Client: My target is a DUF3562 domain-containing protein from Mycobacteriaceae, possibly a single domain of it: MIELSEQQIIDQLAQRLADAHVSVAPDRVAAVVHQEYSRFTGSPIRDFVPLFVERNARAELSRLGC

The starting binder is an antibody Fv: VH: EVQLVQSGAEVKKPGSSVKVSCKASGYTFSDYFTSWVRQAPGQGLEWMGEIFALVDKAFYAQKFQGRVTITADESTSTAYMELSSLRSEDTAVYYCARWDEQTLSYEYWGQGTLVTVSS VL: NFMLTQPHSVSESPGKTVTISCTRSSGSIGDSDVQWYQQRPGSAPTTVIYRDDERPSGVPDRFSGSIDSSSNSASLTISGLKTEDEADYYCQSGDRDNSSYVFGGGTKLTVL

This is the structural model for those sequences.
């Protein structure tokens, strides 16, 4: 099995969150995820970047769903 | 408020080990990296390593690989740094610091722990 | 693995501008964000610049950071220099290849 790249993991996260947050347009969900991801471009330790991106994105999407 | 409180100063002999503690409060300890940085008298800062307590994963500077062990106890919100085979050049102030994922920097530091290694 | 080289000391008069350099020995300075820390004697460091050029809340805007790709360096600039700015300053960047961080050697700023 080929392991996913970091970007592929983030793209899959965006799709999963879009499916879970039906009250927010999918393009807006993707924008939130990629905005959070861009904050980590300069981070040298990458092992948990998708975890941090998911946490931050879920928090922002909850605010938008209000 | 965020606080990091370290264990007290220690005097050690060459060849022994030291274990410094860093108790976190005011935040969810497992959500952040906790790092260890030392500073020899009159010298600069030296990054030793860090731990992400949620998954018990540590990262080390190559210089210290094999001599330093960084651990965490989530139940007490405490990080530990143990340095073995101590030499006089290990005399330093040892800091713990929290890496802040919002500012991507060391925003909060412990008070420092002086470890003196003398023969 | 790389080094971050800073001048050992710099000095300047109150009201003037000082720039502290931080040169990366191999690889690109742009590969990882650069932070700057201020340390006064007997105290833990405090952040004055993060992510190359951003200031934490409470840090005056006379502190600024920049990156120069052509010299492979970062700079901390302090304008309107005040006597309370006398401290040691450290740059910090990351090493992606070794999942680690690197501090510069430090610069003692004297305000005369």
């Amino acid at each position: 099995m080929i392991e996913l790249s970091e970007q592929q993991i983030i793209d899959q996260l965006a799709q999963r969150l879009a499916d879970a947050h039906v009250s927010v347009a999918p393009d807006r969900v993707a924008a939130v995820v990629h905005q959070e991801y861009s904050r980590f471009t300069g981070s040298p330790i990458r092992d948990f970047v998708p975890l941090f991106v998911e946490r931050n994105a879920r928090a922002e999407l909850s605010r938008l769903g209000c | 408020e965020v606080q990091l409180v370290q264990s007290g100063a220690e005097v050690k002999k060459p060849g022994s080990s030291v274990k410094v503690s860093c108790k976190a409060s005011g935040y969810t300890f497992s959500d952040y990296f906790t790092s260890w940085v030392r500073q020899a008298p009159g010298q600069g800062l030296e990054w030793m390593g860090e731990i992400f307590a949620l998954v018990d994963k540590a990262f080390y500077a190559q210089k210290f690989q094999g001599r330093v062990t960084i651990t965490a106890d989530e139940s007490t919100s405490t990080a530990y740094m143990e340095l073995s085979s101590l030499r006089s050049e290990d005399t330093a102030v040892y800091y713990c610091a929290r890496w802040d994922e919002q500012t991507l920097s060391y925003e909060y530091w412990g008070q420092g722990t002086l470890v003196t290694v003398s023969s | 693995n790389f080094m971050l080289t800073q001048p050992h000391s710099v000095s300047e008069s109150p009201g003037k501008t000082v720039t502290i350099s931080c040169t990366r020995s191999s690889g690109s300075i742009g590969d990882s964000d650069v932070q700057w820390y201020q340390q006064r004697p007997g105290s833990a460091p405090t952040t004055v610049i993060y992510r190359d050029d951003e200031r934490p809340s409470g840090v005056p805007d006379r502190f600024s950071g920049s990156i120069d790709s052509s010299s492979n360096s970062a700079s901390l600039t302090i304008s309107g220099l005040k006597t309370e700015d006398e401290a040691d300053y450290y740059c910090q960047s990351g090493d992606r290849d070794n999942s680690s961080y690197v501090f510069g050697g430090g610069t003692k700023l004297t305000v005369l």

Where does it sit?

Consultant: On a loop and its flanking helices. The target offers a hydrophobic patch of I45, F48, L51 and F52, with charged R39, R46, D47 and R55 nearby. All structures and binding effects here are computed, not measured. Binder residues carry HC or LC for heavy or light chain, unprefixed residues are the target's, and numbering is sequential along each chain.

Client: What does LC R96->K do?

Consultant: Computed binding stays about level, so the parent, our best design so far, is kept. Arginine hydrogen-bonds to the T41 and S43 backbones, while lysine keeps the T41 bond and adds contact with G42. Both rest on P44 and hold a positive charge near R46.

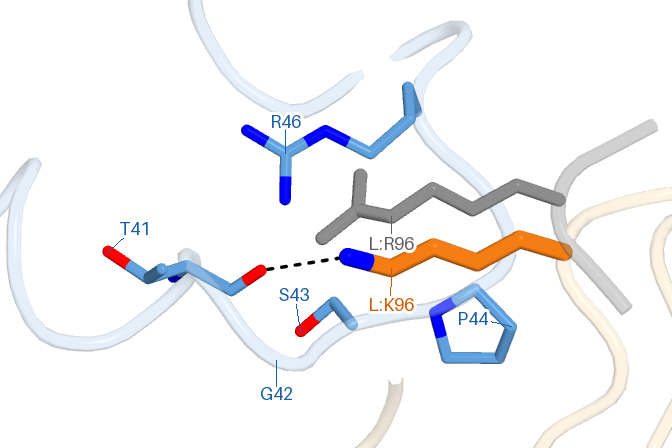
LC R96->K beside target T41 through P44 and R46, with the old side chain gray, the new one orange and target residues blue. In every panel, a dashed line is a polar contact in that particular model; the text follows the consensus of the predictions, so the two can differ.

Client: And HC E101->D?

Consultant: That is a large predicted gain, and the mutant becomes the parent. In CDR-H3, glutamate only lies against target F52. Aspartate also contacts F40, makes a backbone hydrogen bond with R39 and forms a salt bridge with R55, which HC D31 gives up. HC W47 and HC W99 now meet I45 and F52, respectively. The shorter side chain may let the loop settle closer.

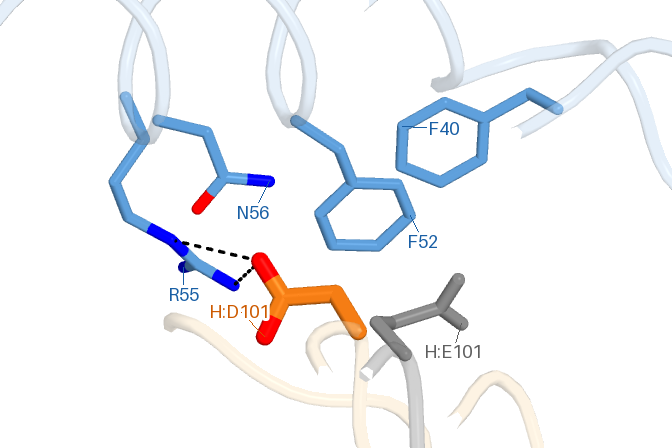
HC E101->D with target F40, F52, R55 and N56.

Client: What about HC D101->Y?

Consultant: It is a better predicted binder and is carried forward. Tyrosine gives up aspartate's salt bridge and its R39 and F40 contacts, but lies along F52, R55 and N56, with a backbone hydrogen bond to N56. HC D31 pairs with R55 again and HC L104 reaches R39, though HC Q102 loses a bond to N56. The ring probably covers this helix well while HC D31 handles the charge.

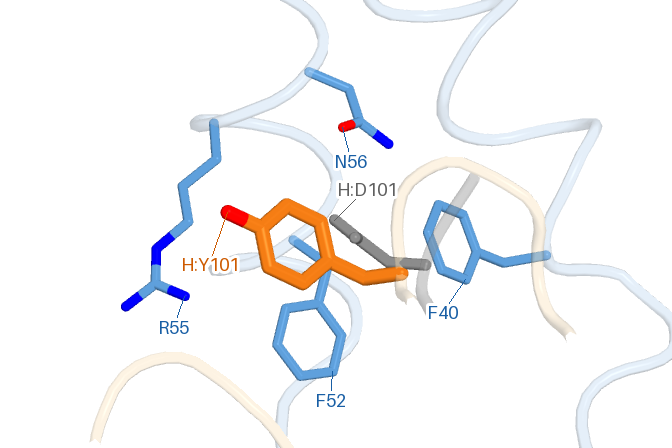
HC D101->Y with target F40, F52, R55 and N56.

Client: How does HC F59->K fare?

Consultant: It ranks worse than the parent. This CDR-H2 phenylalanine sits against I45, D47 and F48. Lysine keeps I45 and forms a salt bridge with D47, as HC K57 now does too, but leaves F48. The new ion pairs apparently fail to repay the lost aromatic contact.

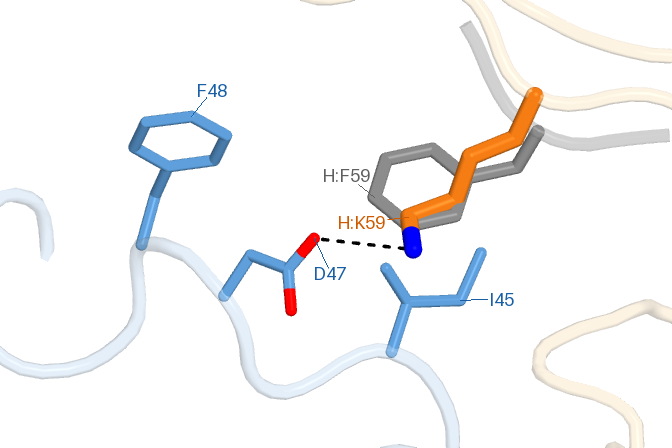
HC F59->K with target I45, D47 and F48.

Client: What does LC R96->K do in the current parent?

Consultant: Again the ranking hardly moves, and arginine stays. Lysine retains the T41 backbone bond and P44 contact, shifting away from R46 toward G42 and S43. Either long, basic side chain seems to suit this loop.

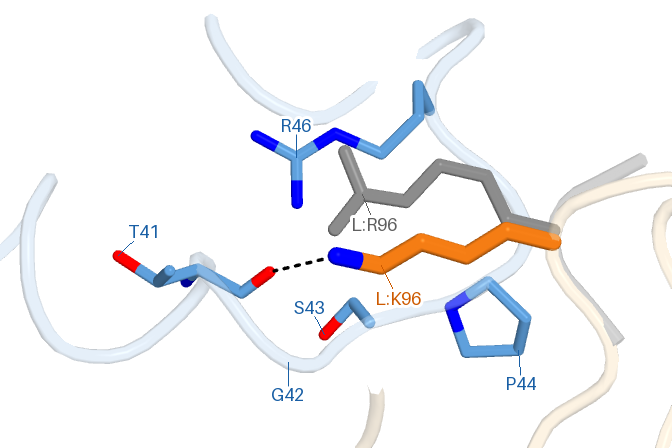
LC R96->K with target T41 through P44 and R46.

Client: And HC Y101->W?

Consultant: Computed binding goes down. Tryptophan still covers F52 and R55 and hydrogen-bonds to N56, but lacks tyrosine's close fit and backbone bond there. The bulkier ring may match the helix surface less well.

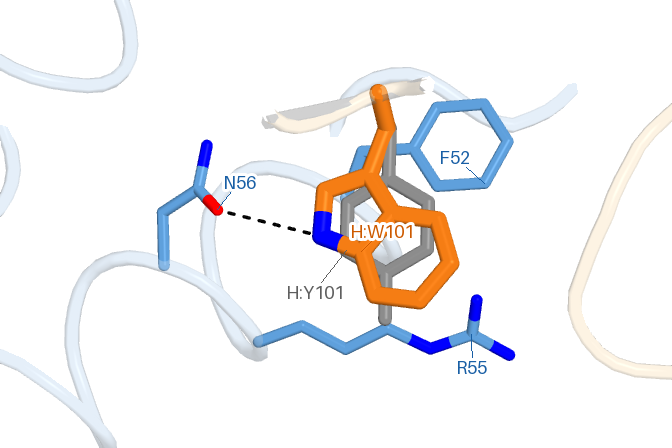
HC Y101->W with target F52, R55 and N56.

Client: What happens with LC S100->G?

Consultant: The mutant is a poorer predicted binder. Both residues only graze P44 and I45, so the contacts don't explain it. Glycine might make CDR-L3 too flexible.

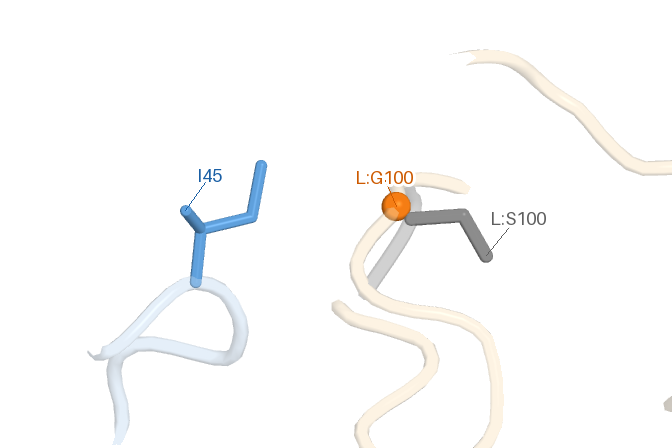
LC S100->G near target I45.

Client: How about HC F59->R?

Consultant: It roughly ties with the parent, so phenylalanine stays. Like lysine, arginine keeps I45, loses F48 and pairs with D47. Its flat guanidinium group may replace a ring more successfully, but the contacts don't distinguish the two mutants.

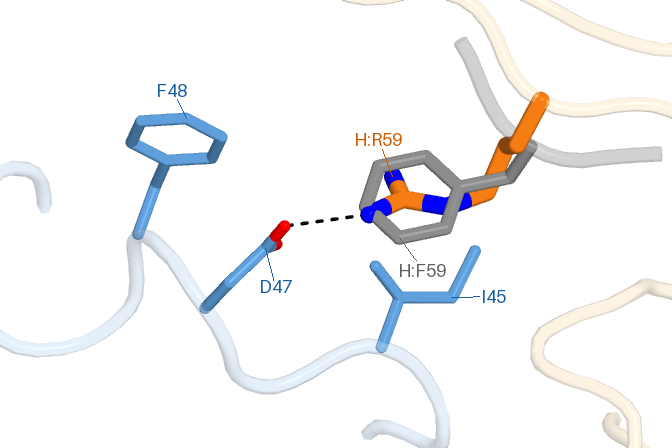
HC F59->R with target I45, D47 and F48.

Client: And LC D33->S, in CDR-L1?

Consultant: Predicted binding is essentially unchanged, and the change is not kept. Aspartate touches G42 and bonds to it backbone to backbone, whereas serine makes no lasting contact. HC Q102 and LC R51 also lose hydrogen bonds to R39. Possibly in compensation, LC S32 meets G42 and HC K57 pairs with D47.

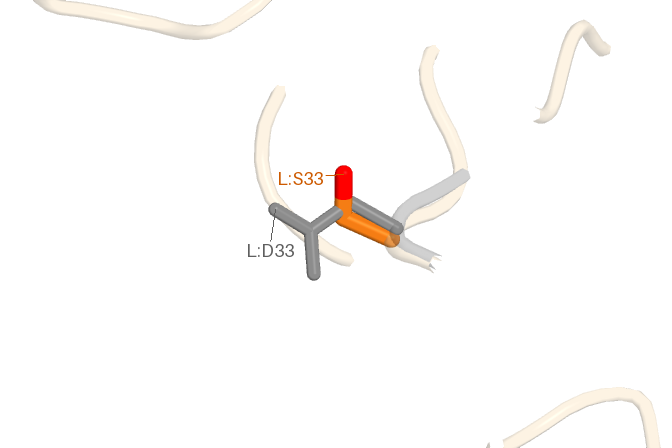
LC D33->S, with the old binder laid onto the new pose and no target residue near enough to draw.

Client: What does HC D31->E do?

Consultant: It ranks about the same, leaving the parent in place. Glutamate loses the salt bridge to R55 but still leans on that residue and keeps the backbone hydrogen bond. This suggests the ion pair itself adds little.

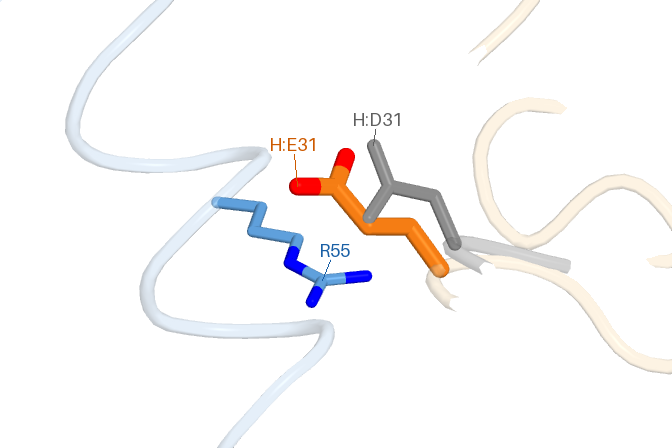
HC D31->E with target R55.

Client: And HC Y101->G?

Consultant: That change is predicted to destabilize the complex greatly. The backbone bond to N56 survives, but the ring's contacts with F52, R55 and N56 vanish. Tyrosine's value therefore seems to lie mainly in its side chain, although glycine may also loosen the loop.

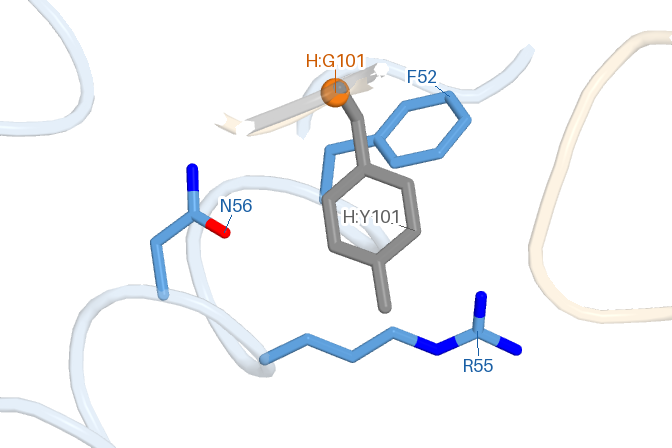
HC Y101->G with target F52, R55 and N56.

Client: How does HC F33->M compare?

Consultant: There is no clear predicted difference, so the parent stands. Methionine nestles against F48 and F52 as phenylalanine does, and HC K57 gains a salt bridge to D47. Hydrophobic bulk appears sufficient at this CDR-H1 position.

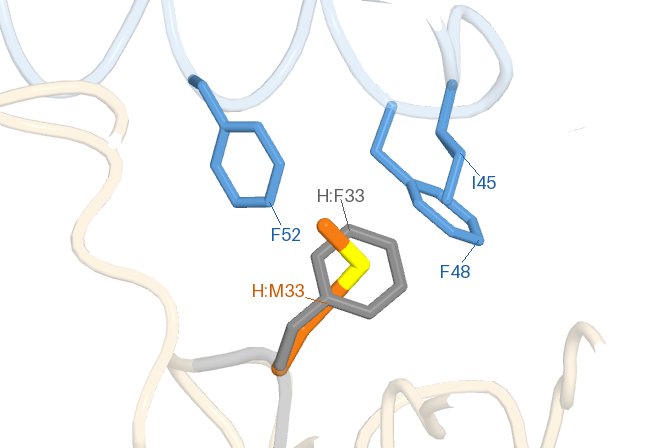
HC F33->M with target I45, F48 and F52.

Client: What about HC F59->N?

Consultant: It brings a predicted loss. Asparagine merely brushes I45 and reaches neither D47 nor F48. Short and polar, it offers neither the ring's packing nor arginine's salt bridge, which plausibly accounts for the drop.

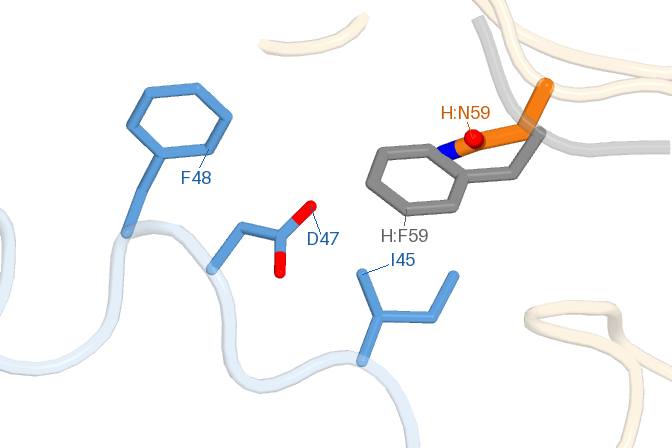
HC F59->N with target I45, D47 and F48.

Client: And HC L54->I?

Consultant: This mutant ranks worse. Leucine lightly touches L51 and R55, and isoleucine has no consistent contact. So small a difference explains little, though branching nearer the backbone might disturb CDR-H2.

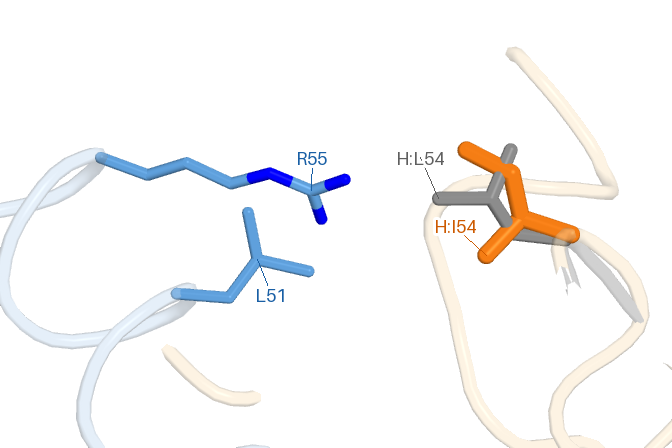
HC L54->I with target L51 and R55.

Client: What happens with LC S99->R?

Consultant: Computed binding goes up, making this the parent. Serine only skims P44 and I45, while arginine reaches D47 to form a salt bridge. HC K57 also pairs with D47 and LC S32 meets G42, while HC E50 leaves I45, and HC Q102 and HC L104 lose contacts with R39. The HC K57 bridge also appears in mutants that rank no better, so arginine's own bridge is the likelier cause.

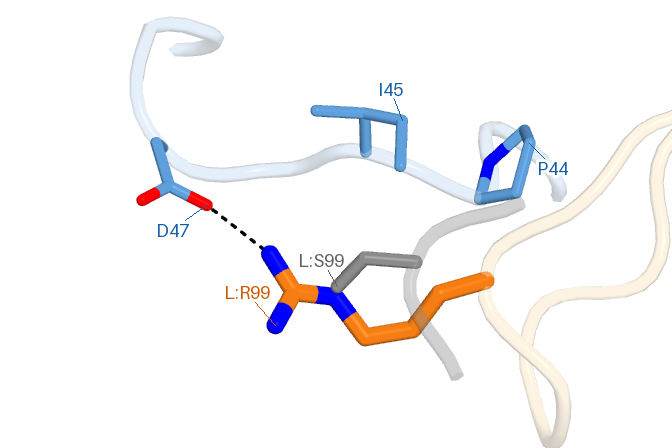
LC S99->R with target P44, I45 and D47.

Client: And LC D95->Y?

Consultant: It is a far poorer predicted binder and is dropped. Aspartate has only a glancing contact with P44, and the mutant cannot be placed reliably on the target, so there are no new contacts to interpret. Perhaps aspartate supports the shape of CDR-L3, or the ring lacks room.

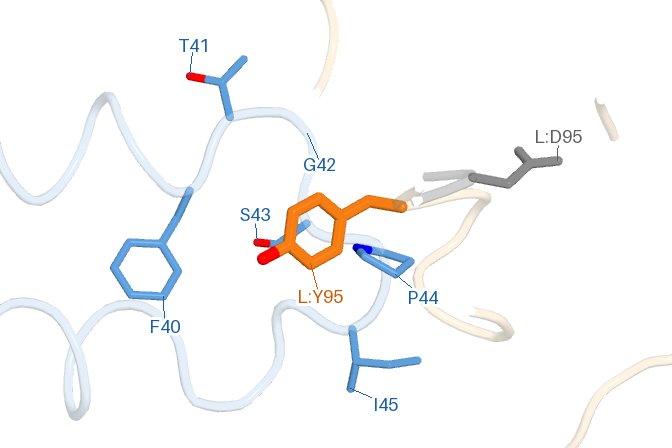
LC D95->Y laid onto the parent's pose, with target F40 through I45.

Client: Which design ranks best overall?

Consultant: The one combining HC E101->Y, reached through aspartate, with LC S99->R. It ranks far better than the start and has a confidently predicted interface. Its sequence is: VH: EVQLVQSGAEVKKPGSSVKVSCKASGYTFSDYFTSWVRQAPGQGLEWMGEIFALVDKAFYAQKFQGRVTITADESTSTAYMELSSLRSEDTAVYYCARWDYQTLSYEYWGQGTLVTVSS VL: NFMLTQPHSVSESPGKTVTISCTRSSGSIGDSDVQWYQQRPGSAPTTVIYRDDERPSGVPDRFSGSIDSSSNSASLTISGLKTEDEADYYCQSGDRDNRSYVFGGGTKLTVL

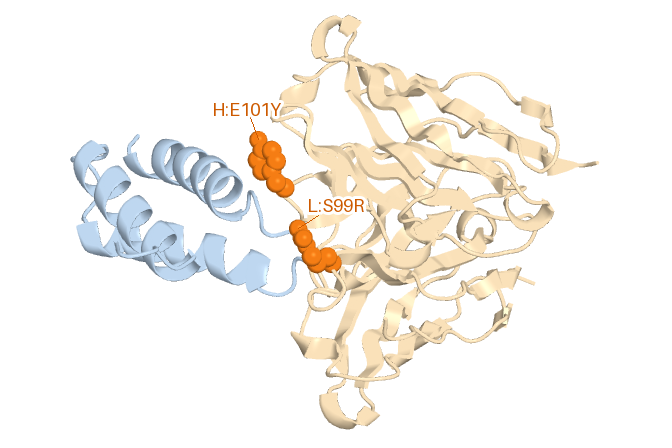
The whole final complex, with the target pale blue, the binder pale orange and side chains that differ from the start as orange spheres.

Client: So what does this target want from a binder?

Consultant: The predictions favor hydrophobic cover over I45, F48, L51 and F52, supplied by HC F33, HC F52, HC V55, HC F59 and HC W99. Methionine serves about equally at HC 33, as does arginine at HC 59. Beside that patch, they favor tyrosine at HC 101 lying across F52, R55 and N56, and arginine at LC 99 reaching D47. There is latitude at the polar edge, where LC 96 accepts lysine, HC 31 glutamate and LC 33 serine.

They disfavor glycine, tryptophan or an acidic residue in place of HC Y101, and lysine or asparagine at HC 59. They also argue for keeping HC L54, LC D95 and LC S100: each has little contact with the target, yet the replacement tried at each lowers computed binding, sharply so for tyrosine at LC 95.